Engineer: The target is a bacterial acylphosphatase: MATKHLLISGRVQGVGFRYTALHEAQRLGVTGWVMNEPDGSVRLVAQGPESAVAALEAWCREGPSGAVVQKVQVSVLDTHEVFPEFGIRC

The starting nanobody is: EVQLVESGGGLVQPGGSLTLSCAASGFTSSFLLMAWYRQAPGKKRELVAAIFRDGKTIYMDSVKGRFTISRDNAKNSVYLQMNSLRAEDTAVYYCARVDFSEDDKISWGQGTLVTVSS

Analyst: All structures and binding effects here are computed estimates, untested by experiment.

Engineer: Is binding enhanced by the nanobody mutant K56S+S101T?

Analyst: No, predicted binding is diminished, so the start remains the running best. In CDR2, serine 56 still meets the target's H23, as lysine does, while position 101 in CDR3 has no lasting contact either way. Losing lysine's reach or charge may matter, but the contacts don't settle it.

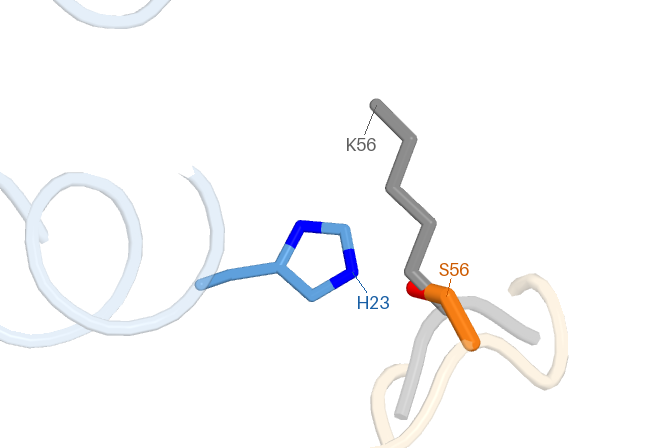
K56S beside target H23, with the old side chain gray, the new one orange and the target's residues blue. Dashes in these pictures mark polar contacts in a single prediction; the discussion ignores those that don't recur across predictions.

Engineer: Does I58L+S101G reduce binding?

Analyst: Yes, it is predicted to. I58 in CDR2 rests against L22 and H23 on a target helix. The mutant docks differently, with leucine against target T20 and glycine 101 grazing target G14 and R18. Altered side-chain branching or a more flexible CDR3 could be responsible.

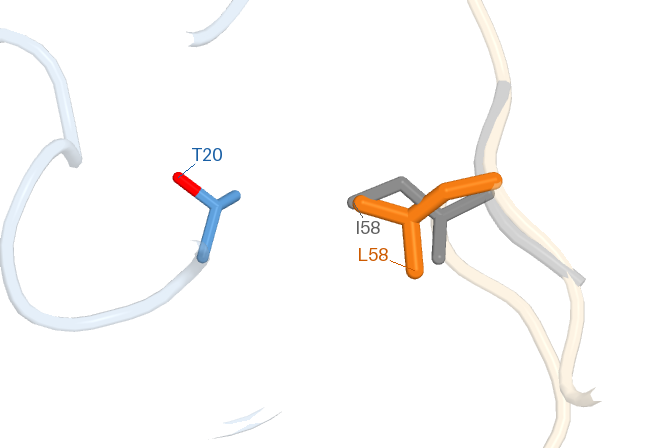
I58L near target T20, with the old binder laid onto the new pose.

Engineer: Would I58P+D103L help or hurt the interaction?

Analyst: Hurt, badly, according to the prediction, and no reliable docking emerges. In the running best, I58 meets target L22 and H23, while D103 in CDR3 only brushes target Q13 and G14. Proline may distort the CDR2 backbone, though its effect can't be separated from that of D103L.

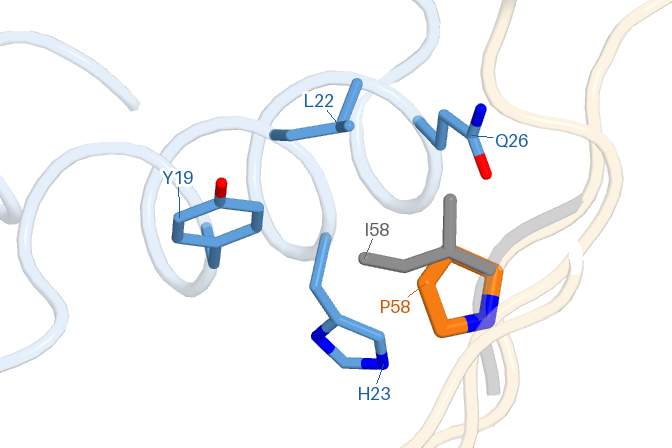
I58P laid onto the earlier pose, near target Y19, L22, H23 and Q26.

Engineer: For F31N+T57L, which way does binding move, if at all?

Analyst: Upward: predicted binding improves greatly, making this the running best. Position 31 in CDR1 has no stable contact before or after. In CDR2, T57 skims target H23, and leucine skims Q26 as well. That hardly explains so large a gain, which may instead reflect how the loops are held.

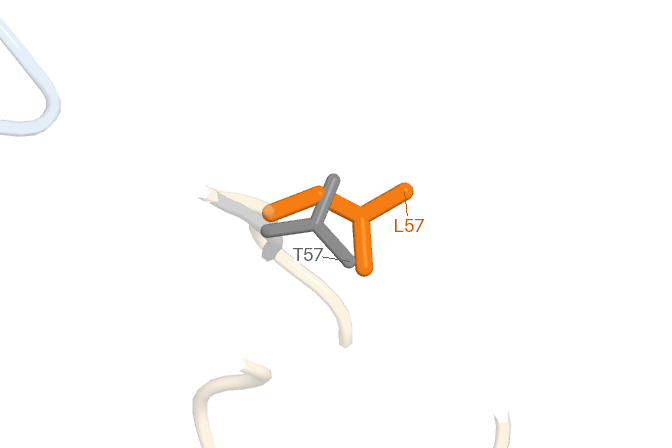
T57L, with no target residue close enough to draw.

Engineer: Does I58L+D104W lose affinity?

Analyst: Yes, much of the predicted affinity is lost, and the mutant has no dependable placement. D104 in CDR3 normally lies against target G14 and Y19, hydrogen-bonds to the G16 backbone and forms a salt bridge with R18. Bulky, neutral tryptophan can't reproduce that polar network, and I58L may add to the cost.

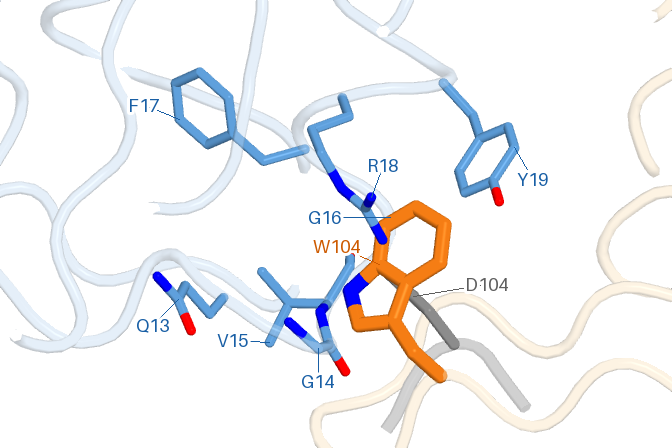
D104W laid onto the earlier pose, beside target Q13 through Y19.

Engineer: I only have budget for mutants that improve binding. Does L33Y+D104I qualify?

Analyst: It doesn't; computed binding falls sharply, leaving the docking uncertain. L33 in CDR1 sits against target Y19, where tyrosine might be too large. Isoleucine at 104 also removes the charge that pairs with target R18. Either could be damaging.

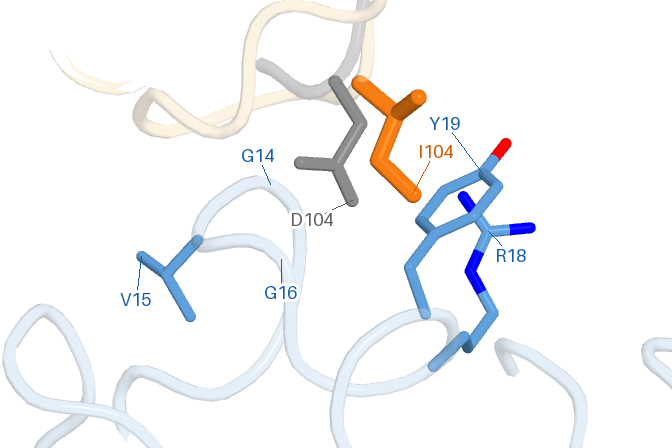
D104I laid onto the earlier pose, near target G14, V15, G16, R18 and Y19.

Engineer: Is binding enhanced by L57Y+F100W?

Analyst: No, it is greatly diminished in the model, with no trustworthy bound arrangement. L57 makes only glancing contact with target H23 and Q26, whereas F100 in CDR3 nestles against target V15, G16 and Y19. Tryptophan may overfill that space, although both substitutions add bulk.

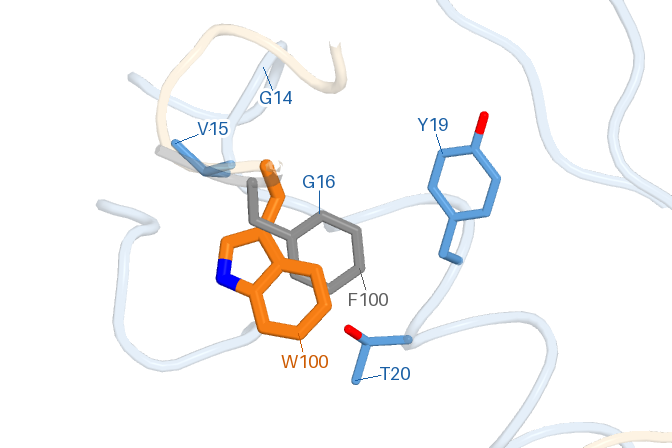
F100W laid onto the earlier pose, near target G14, V15, G16, Y19 and T20.

Engineer: Does R53S reduce binding?

Analyst: No, it increases predicted binding and joins F31N+T57L in the running best. Neither residue at this CDR2 position keeps in contact with the target, so the cause looks indirect. Removing a long, charged side chain may help the neighboring binder residue F52 settle.

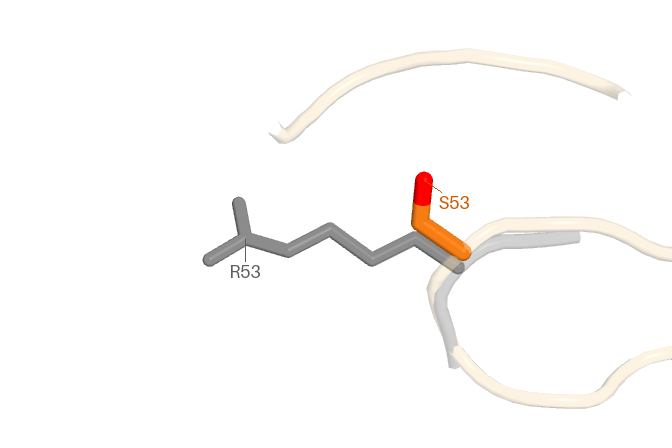
R53S, with no target residue near enough to show.

Engineer: Would K56Y+I58K help or hurt?

Analyst: It is expected to hurt severely, and where the mutant sits is unclear. Both original residues touch target H23, and I58 also covers L22. Lysine at 58 would bring a charge to that nonpolar leucine, while tyrosine at 56 swaps a flexible chain for a rigid ring. Both are plausible costs.

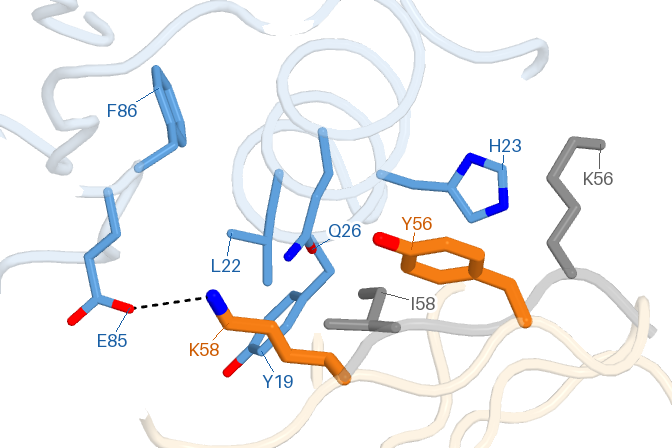
K56Y+I58K with target Y19, L22, H23, Q26, E85 and F86.

Engineer: For S30N+D104Y, what is the direction of any change?

Analyst: Downward: modeled binding deteriorates steeply, with no convincing complex. S30 in CDR1 has no regular target partner, but D104 holds target R18 and the backbone of V15 and G16. Losing the carboxylate is the likelier cause, though this pair doesn't isolate it.

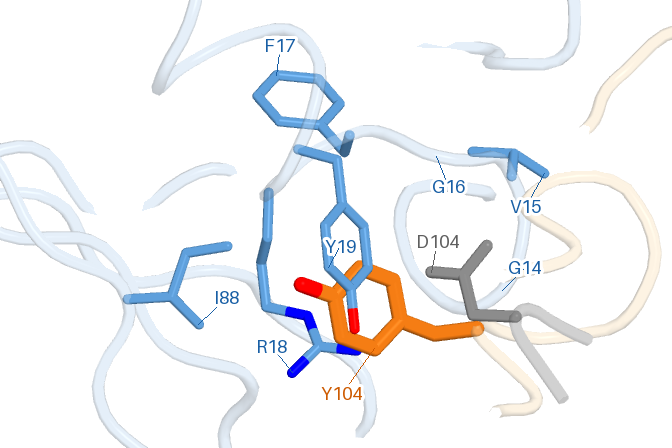
D104Y laid onto the earlier pose, beside target G14 through Y19 and I88.

Engineer: Does L33A+F52Y lose affinity?

Analyst: Yes, the predicted loss is large. Alanine no longer reaches target Y19 as L33 does. F52 in CDR2 lies across target Y19, T20 and H23, whereas tyrosine hydrogen-bonds to T20. The binder shifts: its Y37 and D54 hydrogen-bond to target Y19 and S65 respectively, and its L47 meets H23, but K56 and I58 lose their hold on the helix. The new contacts apparently can't repay the lost packing.

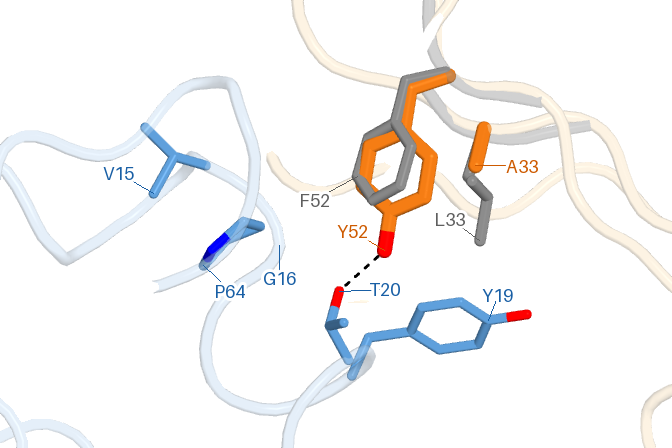
L33A+F52Y near target V15, G16, Y19, T20 and P64, with the old binder laid onto the new pose.

Engineer: Does F52R+D104L earn a place in a budget reserved for better binders?

Analyst: It doesn't; predicted binding drops heavily, and the geometry is unresolved. Arginine puts a charge where F52 covers target Y19, T20 and H23, while leucine removes the charge facing target R18. Each seems poorly matched to its patch.

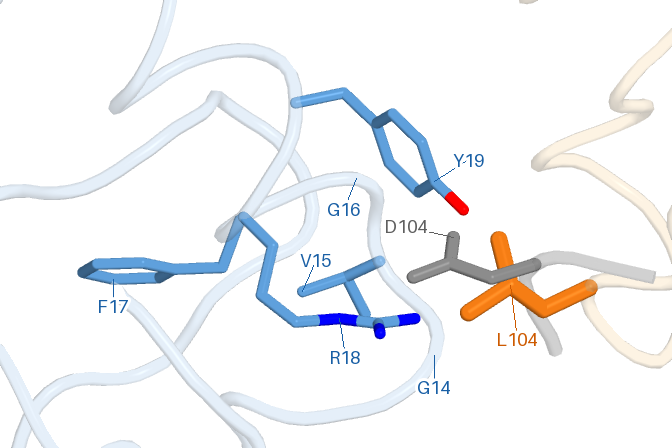
D104L laid onto the earlier pose, beside target G14 through Y19.

Engineer: Is binding enhanced by F52N?

Analyst: No, predicted binding is much diminished, without a credible docking. As a lone substitution, this shows that position 52 matters in itself. Small, polar asparagine probably can't replace the broad nonpolar face that phenylalanine offers target Y19, T20 and H23.

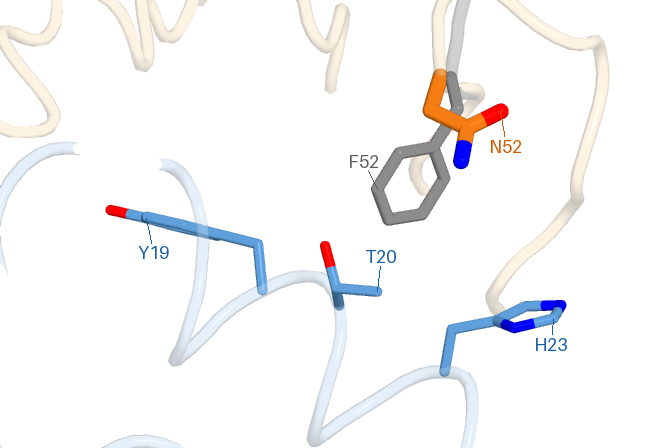
F52N laid onto the earlier pose, near target Y19, T20 and H23.

Engineer: Does K56N reduce binding?

Analyst: Yes, the model shows a large reduction. Lysine leans against target H23, and asparagine keeps no persistent contact. Length alone isn't a sufficient explanation, since the shorter serine retains that contact in K56S+S101T. Charge or local loop shape may also count.

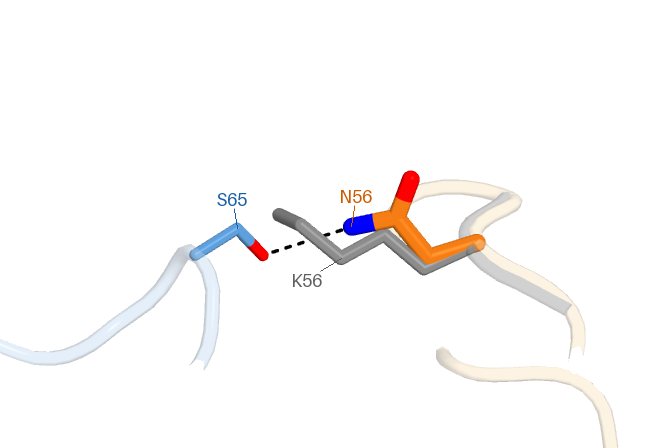
K56N near target S65, with the old binder laid onto the new pose.

Engineer: Would K56S+F100L help or hurt?

Analyst: Hurt, by a wide predicted margin, and the binder can't be placed with confidence. It gives up both the lysine at target H23 and the ring against target G16 and Y19. Leucine stays hydrophobic but may lack the flat shape suited to that spot; its share of the loss is unknown.

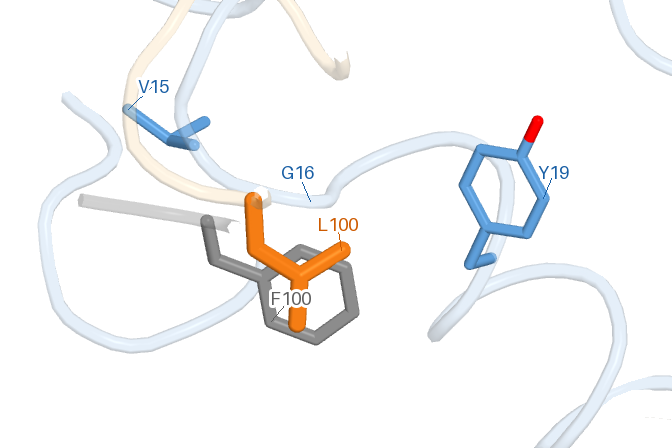
F100L with target V15, G16 and Y19.

Engineer: For L32Y+I106L, which way does any change go?

Analyst: Upward: computed binding improves, and both substitutions enter the running best. Position 32 in CDR1 has no sustained contact either way, and 106 in CDR3 loses a faint touch on target Y19. The contacts don't explain the gain.

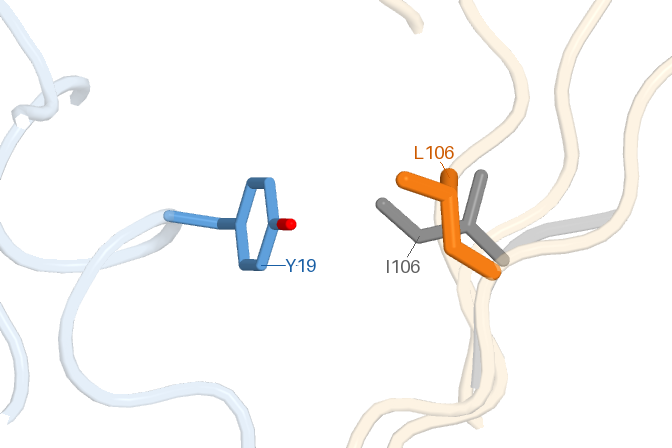
I106L with target Y19.

Engineer: Does I58Y+D104N lose affinity?

Analyst: Yes, predicted affinity falls a long way, with no well-defined docking. D104 touches target G14, bonds to the V15 and G16 backbone and pairs with R18. Asparagine keeps its size but not its charge, which suggests that charge matters. However, tyrosine may also crowd target L22 and H23, where I58 fits.

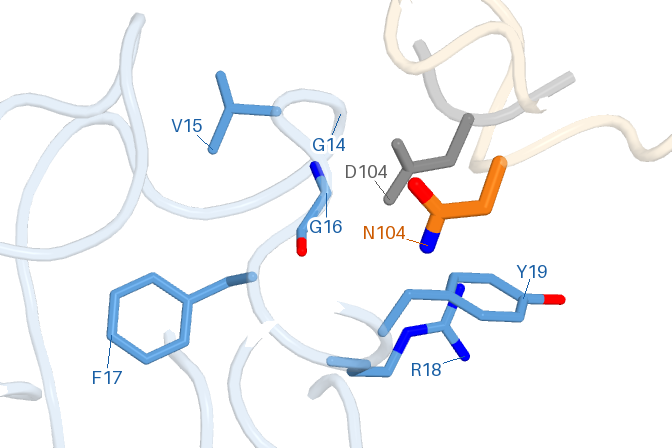
D104N beside target G14 through Y19.

Engineer: Which design is best overall?

Analyst: The one carrying F31N+L32Y+R53S+T57L+I106L, which has a confidently modeled interface and is predicted to bind far better than the start: EVQLVESGGGLVQPGGSLTLSCAASGFTSSNYLMAWYRQAPGKKRELVAAIFSDGKLIYMDSVKGRFTISRDNAKNSVYLQMNSLRAEDTAVYYCARVDFSEDDKLSWGQGTLVTVSS

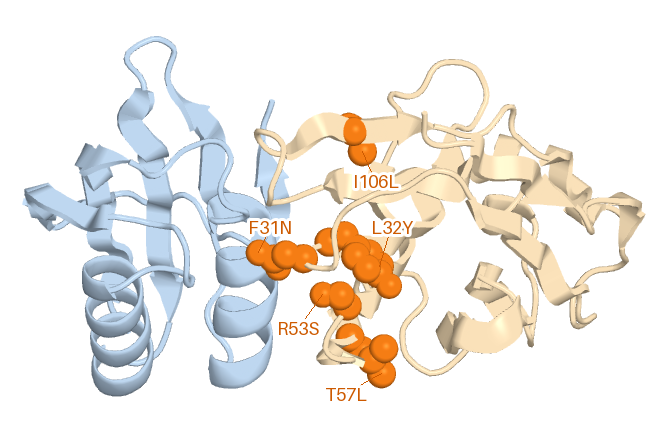
The final complex, with the target pale blue, the binder pale orange and side chains that differ from the start as orange spheres.

Engineer: What does this target want from a binder?

Analyst: The predictions favor nonpolar cover for the target helix. Binder L33, F52, V98 and F100 surround target Y19, with phenylalanine at 52 extending to T20 and H23. Isoleucine at 58 covers target L22 and H23, and lysine at 56 flanks H23. They also favor aspartate at 104, a small acid that can engage both target R18 and the backbone of V15 and G16. Binder Y59 bonds through its backbone to target Q26, and framework M60 and D61 meet target E85, though these three and V98 are never varied.

The predictions argue against polar replacements at 52, replacing lysine at 56, reshaping 33, 58 or 100, and removing the charge at 104. The evidence is cleanest for 52 and 56, as the rest comes from paired substitutions. They favor keeping that contact core intact and varying nearby loop positions that touch the target lightly or not at all.